# Changing a nanobody against SmtB

The target is the bacterial HTH-type transcriptional repressor SmtB.

Target sequence: MNINIDVESSSLAMAALASPVRLQILLWLLDPRAHFPRQRDGDLVDDGVCVGFITEKVGLSQPTVSSHMKKMSEAGLVTGKRIGNWMFYKPDRTRLEDLGLKLTCASQTDPEASNAGQLATETVS

Starting nanobody, numbered sequentially: EVQLVESGGGLVQPGGSLRLSCAASGVTSSDYDMGWFRQAPGKGREFVATHSNSGRSSRTNYADSVKGRFTISRDNAGNSVYLQMNSLRAEDTAVYYCLFLEYKGSDGNNPYWYWGQGTQVTVSS

Computed backbone of the complex, before any changes:
Amino acid sequence: MNINIDVESSSLAMAALASPVRLQILLWLLDPRAHFPRQRDGDLVDDGVCVGFITEKVGLSQPTVSSHMKKMSEAGLVTGKRIGNWMFYKPDRTRLEDLGLKLTCASQTDPEASNAGQLATETVS
Amino acid sequence: EVQLVESGGGLVQPGGSLRLSCAASGVTSSDYDMGWFRQAPGKGREFVATHSNSGRSSRTNYADSVKGRFTISRDNAGNSVYLQMNSLRAEDTAVYYCLFLEYKGSDGNNPYWYWGQGTQVTVSS
């Protein structure tokens, strides 16, 4: 089985998550109904979490939170959506799932594959 | 200015029940939501439940970890909210904070957030 990871884009995603604050925000966005009250505009899951709600939960200044959200957005980990005058952020679940699956597959390569040819064995259960 | 007074916390055995109360005073708007967050030692504040009378009918929302065990209700006349907590578990041990979201003016996406001082709930045998 060949490892197919885009090293450049994956490195950017990992660098964006190398911050406890950004990782914590992402984890909240992945399970937003557990961590945020209902919003009046925009559904927490379908539209994402308003930057104001993220700011209140993190307890940092809004410019600091906006900077964190920009870094995650530039790395493709979240997408921003404007509803009225406010930005709403939701995680890119497909991007996260793809990266996680590719890393898992890479960790499970069969080191006993033959020198003359490769008879790959599925190691993912 | 809105002020919140929580009561009803205490020490209870696993499987037991408690009823938290939060009374709001200084309320000048009829457009508000009330609810509860909690904070376990060494952790951030976590959503528990909200009660909203926005729009047509009242709506409640619960964190998955408390669904079926906790019930939020509201005294429409007294600006009070209650949290009935049944089948309590050790992981419910936390300081419980009353939340008041006040919607003033034309910007319903940027409420004023008011927090109570908290009431301790300890679930221990």
């Amino acid at each position: 089985m060949n490892i197919n990871i885009d090293v450049e884009s994956s490195s950017l995603a990992m660098a964006a998550l190398a911050s406890p604050v950004r990782l914590q925000i992402l984890l909240w966005l992945l399970d937003p109904r557990a961590h945020f009250p209902r919003q009046r505009d925009g559904d927490l899951v379908d539209d994402g979490v308003c930057v104001g709600f993220i700011t209140e939960k993190v307890g940092l200044s809004q410019p600091t939170v906006s900077s964190h959200m920009k870094k995650m957005s530039e790395a493709g980990l979240v997408t921003g959506k404007r509803i009225g005058n406010w930005m709403f952020y939701k995680p890119d679940r497909t991007r996260l799932e793809d990266l996680g699956l590719k890393l898992t597959c890479a960790s499970q390569t069969d080191p006993e594959a033959s020198n003359a040819g490769q008879l790959a064995t599925e190691t993912v259960s | 200015e809105v002020q919140l007074v929580e009561s009803g916390g205490g020490l209870v055995q696993p499987g037991g029940s408690l009823r938290l109360s939060c009374a709001a005073s200084g309320v000048t708007s009829s457009d508000y939501d009330m609810g509860w967050f909690r904070q376990a030692p060494g952790k951030g504040r976590e959503f528990v439940a909200t009660h909203s009378n926005s729009g047509r009918s009242s709506r409640t929302n619960y964190a998955d970890s408390v669904k079926g065990r906790f019930t939020i209700s509201r005294d429409n006349a007294g600006n009070s909210v209650y949290l009935q907590m049944n089948s309590l578990r050790a992981e419910d041990t936390a300081v419980y904070y009353c939340l008041f979201l006040e919607y003033k003016g034309s910007d319903g996406n940027n409420p004023y957030w008011y927090w109570g001082q908290g009431t301790q709930v300890t679930v221990s045998s």

All structures and binding outcomes here are computed predictions rather than measurements.

## Trial 1: L99G + Y103W

Problem: In the binder's CDR3, L99 grazes target P37 and Y103 rests against target R40. What happens when the first shrinks and the second grows?

Solution: The pair is predicted to be very damaging, so the starting nanobody remains the working design. No reliable binding arrangement emerges to show which change is responsible.

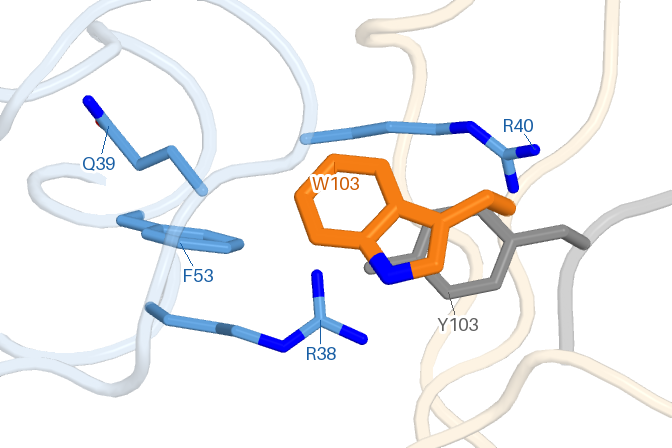
Y103W near target R38, Q39, R40 and F53, with the old side chain gray, the new one orange and target residues blue. Each close-up shows one of several predicted models, with close polar atoms joined by dashes; the text follows the consensus of the predictions, so the two can differ.

## Trial 2: Y32F + D107Y

Problem: CDR1's Y32 brushes target R40, while CDR3's D107 lies against target W86 and hydrogen-bonds to it. How do phenylalanine and tyrosine compare?

Solution: The calculation disfavors them, and they are dropped. The binder's placement is uncertain, but a bulky tyrosine may be unable to reproduce aspartate's hydrogen bond.

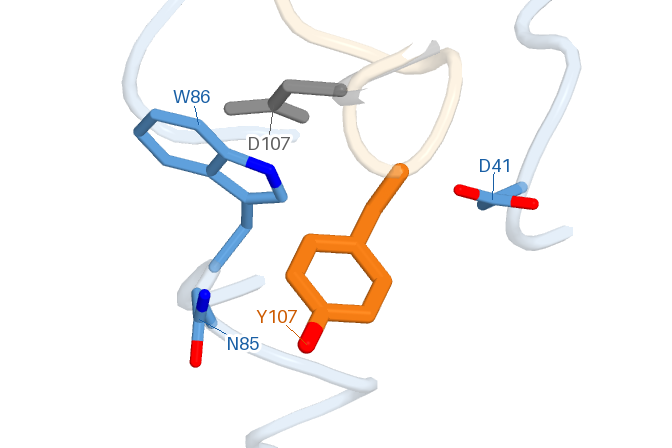
D107Y with target D41, N85 and W86.

## Trial 3: S52D + Y112K

Problem: CDR2's S52 scarcely reaches target R40, and CDR3's Y112 has no lasting target contact. What does adding a charge at each do?

Solution: This variant is predicted to bind more tightly and becomes the working design. D52 meets target R38 in a salt bridge, while K112 finds no steady partner. The new charge pairing is the likely reason, although neither change is tested alone.

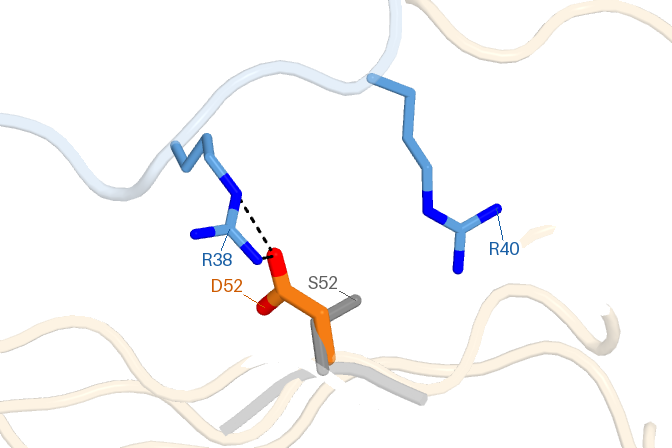
S52D with target R38 and R40.

## Trial 4: D33Y + L101A

Problem: CDR1's D33 forms a salt bridge with target R40, and CDR3's L101 sits against target P37. Can tyrosine and alanine take their places?

Solution: They are predicted to destabilize the complex greatly and are discarded. No dependable structure results. Tyrosine lacks the negative charge and alanine offers proline little nonpolar surface, so either loss could matter.

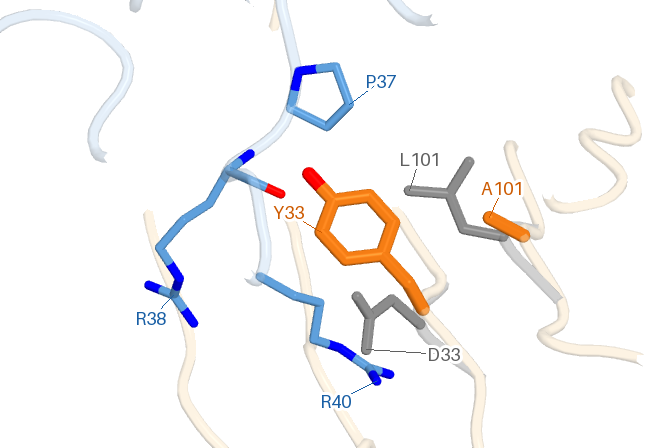
D33Y + L101A laid onto the earlier design's pose, with target P37, R38 and R40.

## Trial 5: Y32K + D33T

Problem: Binder Y32 lightly touches target R40, the salt-bridge partner of binder D33. What follows when they become lysine and threonine?

Solution: The calculation strongly disfavors the pair, and the working design stands. Both new residues only skim R40, and binder F37 and L99 lose their packing against target F36 and P37, respectively. Removing an acid while adding a positive charge probably makes CDR1 a poor partner for arginine.

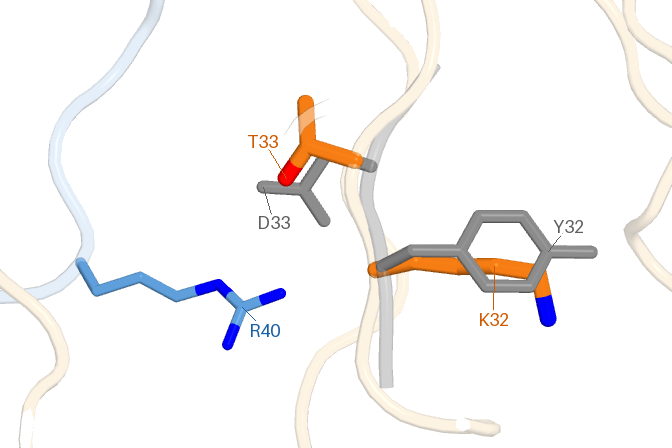
Y32K + D33T with target R40.

## Trial 6: T50S + Y103M

Problem: CDR2's T50 just reaches target P37, and binder Y103 leans on target R40. How do serine and methionine fare?

Solution: They are predicted to be very harmful and are not kept. The binder cannot be placed with confidence. Flexible methionine may be a poor substitute for a flat ring beside arginine, though threonine's lost methyl group could also count.

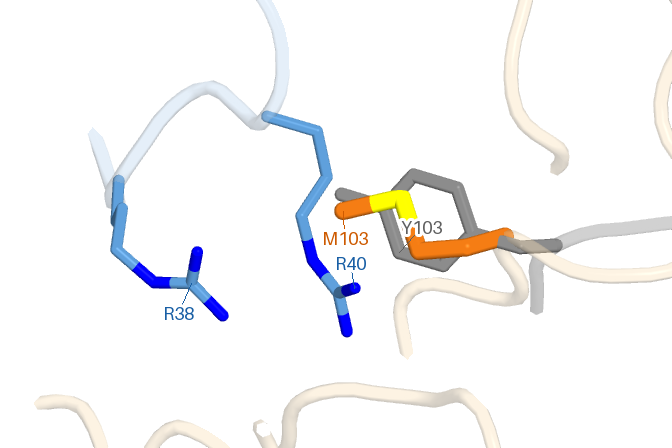
Y103M with target R38 and R40.

## Trial 7: L101R + N109I

Problem: Binder L101 contacts target P37. Also in CDR3, N109 hydrogen-bonds to the side chain and backbone of target D41 and nestles against target W86 and F88. What if the nonpolar position turns charged and the polar one nonpolar?

Solution: Much weaker binding is predicted, and the variant is set aside. There is no trustworthy pose, but isoleucine cannot make side-chain hydrogen bonds, and burying arginine against proline is probably costly.

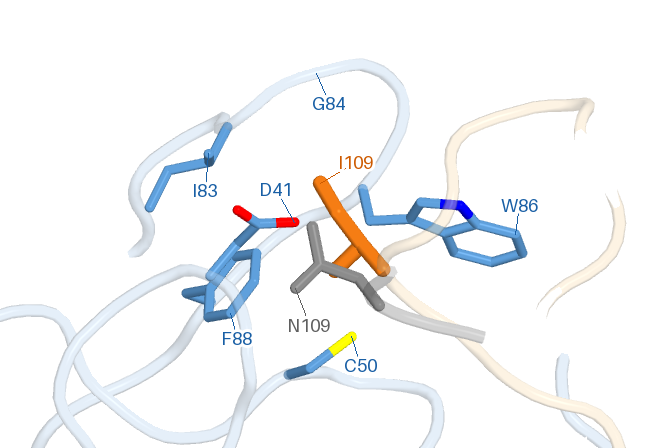
N109I with target D41, I83, W86 and F88.

## Trial 8: Y103K + G108R

Problem: Binder Y103 lies against target R40, while CDR3's G108 grazes target R40 and D41. What is the effect of making both basic?

Solution: The changes are predicted to be severely damaging and are dropped. The model settles on no clear arrangement. Repulsion from R40 is a plausible cause, as is the loss of the tyrosine ring.

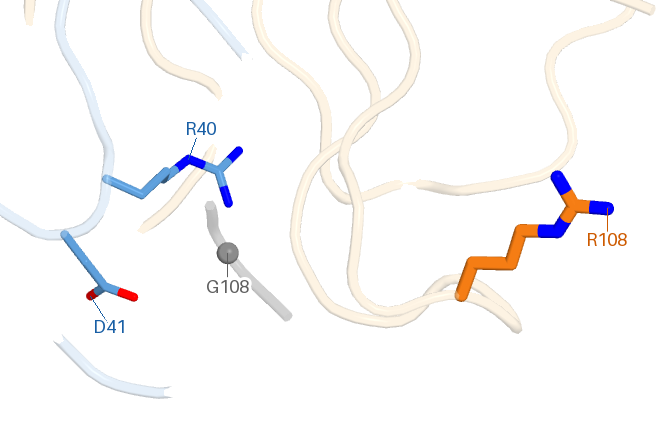
G108R laid onto the earlier design's pose, with target R40 and D41.

## Trial 9: G108R + N109D

Problem: Binder G108 sits at the fringe of target R40 and D41, and binder N109 hydrogen-bonds to D41. Does an arginine–aspartate pair suit this spot?

Solution: The pair is heavily disfavored by the calculation, leaving the working design unchanged. R108 lies near target R40 and D109 near target D41, each beside its own charge. D109 keeps the bond to the D41 backbone but loses the side-chain bond and the contact with target W86. The binder shifts, and its F37 and L99 lose packing on target F36 and P37. Repulsion likely contributes.

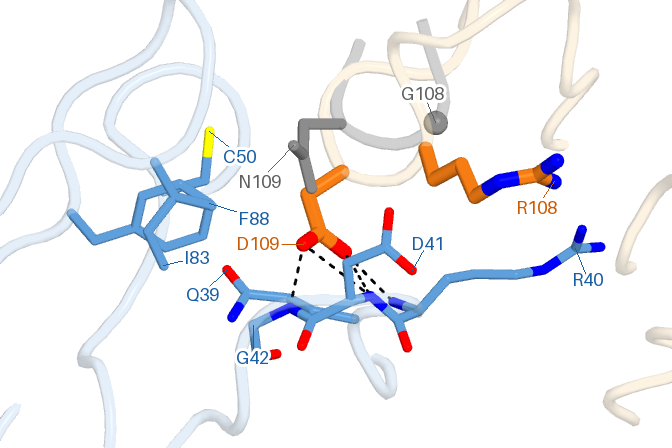
G108R + N109D with target R40, D41 and F88.

## Trial 10: D31R + D52N

Problem: CDR1's D31 forms a salt bridge with target R40, as binder D52 does with target R38. What comes of reversing one charge and neutralizing the other?

Solution: A large destabilization of the complex is predicted, so both aspartates stay. No convincing pose is found. Neither replacement can form a salt bridge with arginine, and R31 may repel target R40.

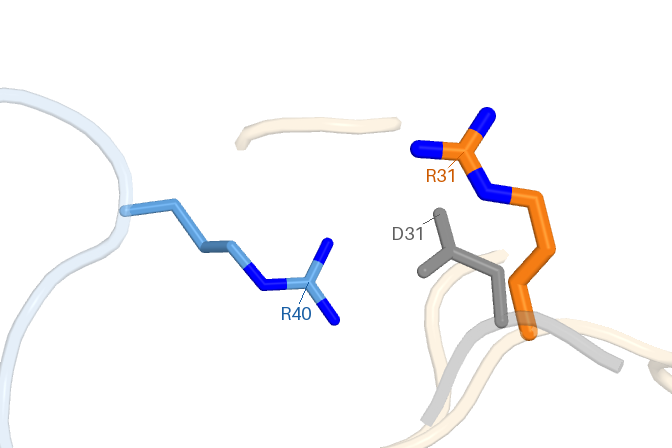
D31R laid onto the earlier design's pose, with target R40.

## Trial 11: S58D + G108Q

Problem: CDR2's S58 makes no consistent target contact, and binder G108 only brushes target R40 and D41. How do aspartate and glutamine perform?

Solution: The pair is predicted to be advantageous and joins the working design. Q108 hydrogen-bonds to target R40, while D58 has no steady contact. A neutral amide can accept a bond from arginine without the repulsion expected of R108. That may explain the gain, though a contribution from D58 cannot be excluded.

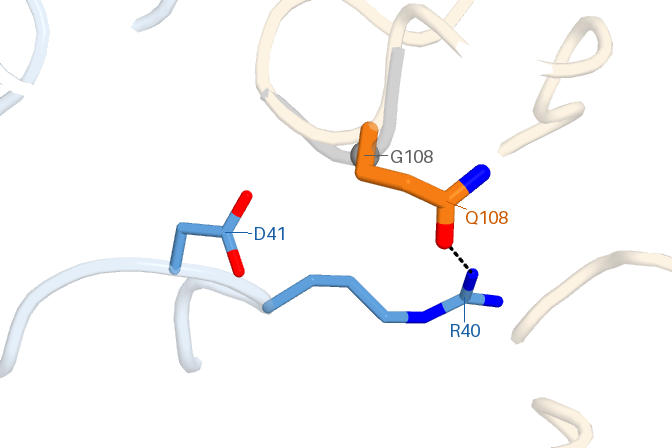
G108Q with target R40 and D41.

## Trial 12: D31Q + S54Q

Problem: Target R40 has a salt bridge to binder D31 and rests against CDR2's S54. What if both binder residues become glutamine?

Solution: This variant is predicted to bind more weakly and is not adopted. Q31 hydrogen-bonds to R40 and Q54 keeps the packing. R40 also gains a backbone hydrogen bond with binder Y32 and packing from binder Q108. These neutral contacts apparently fail to make up for the salt bridge.

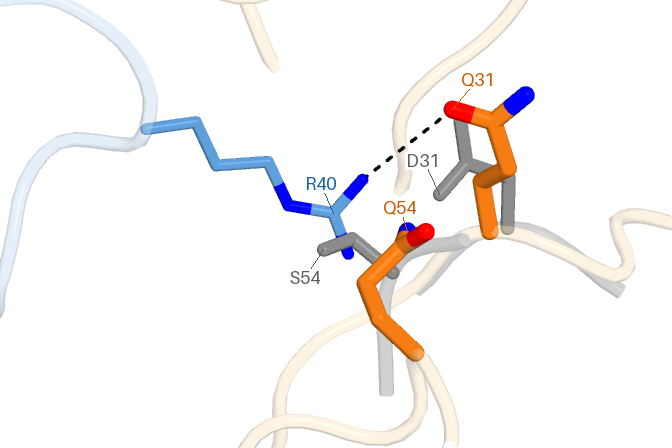
D31Q + S54Q with target R40.

## Trial 13: T50Y + N53W

Problem: In CDR2, T50 and N53 make glancing contact with target P37 and R40, respectively. What do large aromatic side chains do here?

Solution: They are predicted to be highly harmful and are discarded. Crowding is possible, but without a reliable structure there are no contacts to explain the result.

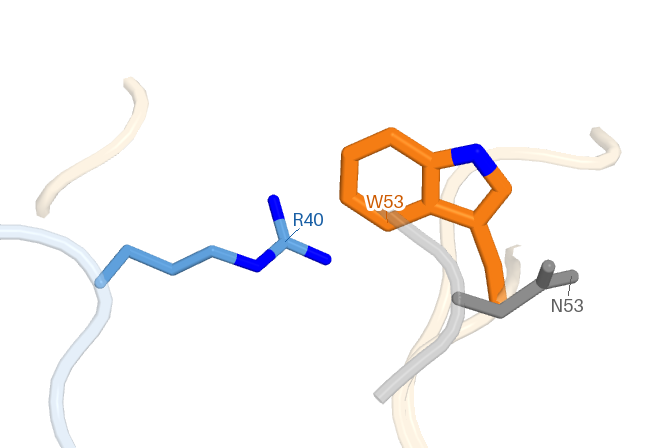
N53W laid onto the earlier design's pose, with target R40.

## Trial 14: R59K + Y103N

Problem: CDR2's R59 touches the similarly charged target R38, and binder Y103 contacts target R40. How does the complex respond to lysine and asparagine?

Solution: The calculation sharply disfavors this variant, and the working design stays. The binding geometry is unresolved. Lysine retains the positive charge, while asparagine gives up the ring, which may be the greater cost.

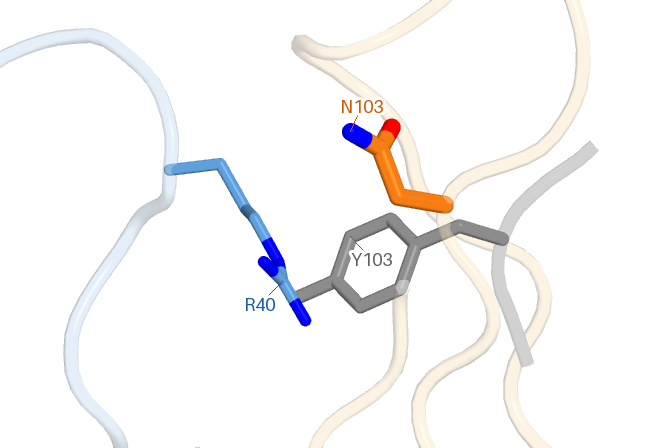
Y103N with target R40.

## Trial 15: Y103N + D107L

Problem: Binder Y103 sits on target R40, and binder D107 hydrogen-bonds to target W86. What happens when asparagine at 103 is paired with leucine at 107?

Solution: Binding is predicted to be far weaker, and neither change is kept. No credible pose appears. Leucine's side chain cannot hydrogen-bond, which may compound the loss of tyrosine.

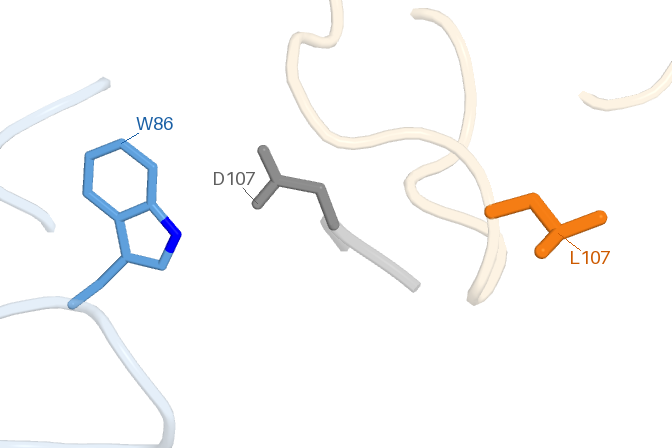
D107L laid onto the earlier design's pose, with target W86.

## Trial 16: L101I + S106G

Problem: Binder L101 presses against target P37, while CDR3's S106 has no regular target partner. What results from isoleucine and glycine?

Solution: The changes are predicted to stabilize the complex and enter the working design. I101 still covers target P37. Binder T50 gains packing on P37, binder D107 gains it on target W86, and framework T60 makes a backbone hydrogen bond with target R38. However, binder D52 loses its salt bridge and binder L99 its packing. A reshaped nonpolar side chain, a more flexible loop, or both may let the interface settle differently.

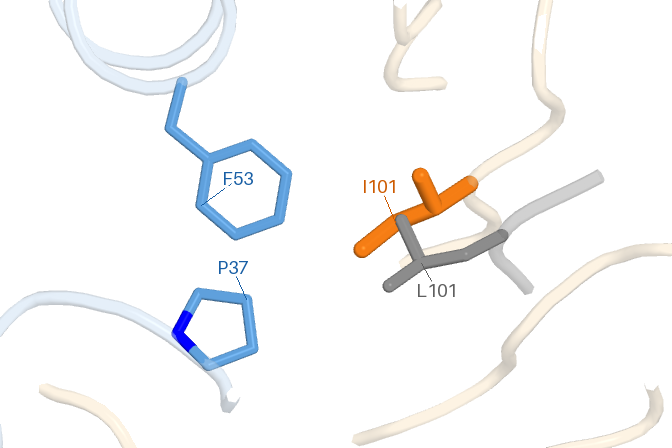
L101I with target P37 and F53.

## Trial 17: R56F + L99F

Problem: CDR2's R56 has no persistent target contact, and binder L99 only skims target P37. How does phenylalanine fare at both?

Solution: The pair is predicted to be very damaging and is dropped. The binder's position is uncertain, so the cause is unclear, although a larger residue at 99 might crowd target P37.

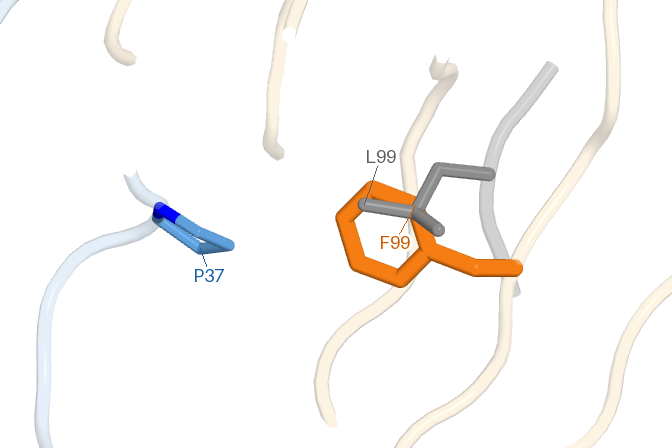
L99F with target P37.

## S52D + S58D + L101I + S106G + G108Q + Y112K

The best design combines trials 3, 11 and 16 and is predicted to bind much more tightly than the starting nanobody, with a confidently modelled interface.

Final sequence: EVQLVESGGGLVQPGGSLRLSCAASGVTSSDYDMGWFRQAPGKGREFVATHDNSGRSDRTNYADSVKGRFTISRDNAGNSVYLQMNSLRAEDTAVYYCLFIEYKGGDQNNPKWYWGQGTQVTVSS

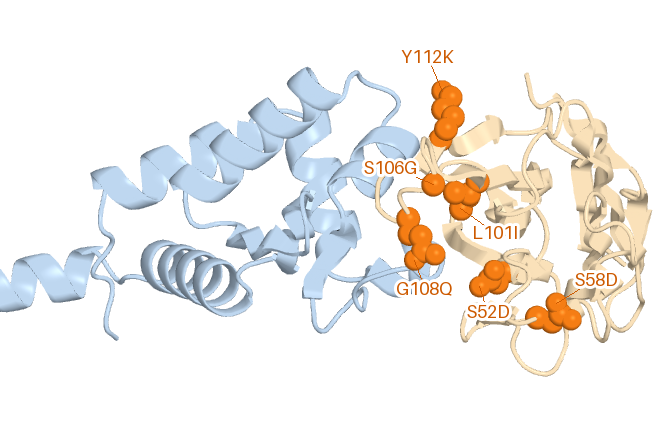
The final complex, with the target pale blue, the binder pale orange and side chains that differ from the start as orange spheres.

## What SmtB wants from a binder

Because changes come in pairs, preferences at single positions are inferences. Around target R40, the predictions favor acids at binder positions 31 and 33, tyrosine at 103 and neutral glutamine at 108, which ends up packed against the arginine. An acid at 52 is also part of a favored pair, although its salt bridge to target R38 does not persist.

At target P37, they favor a medium-sized nonpolar residue at binder position 101, with T50 and L99 retained. Binder F37, F47 and W113 also surround this proline but are never varied. Near target D41 and W86, they favor the hydrogen-bonding side chains of binder N109 and D107.

The predictions argue against adding positive charge near target R40, removing the CDR1 acids, placing an acid beside target D41, replacing binder Y103, or putting bulky rings at binder positions 50, 53 and 99.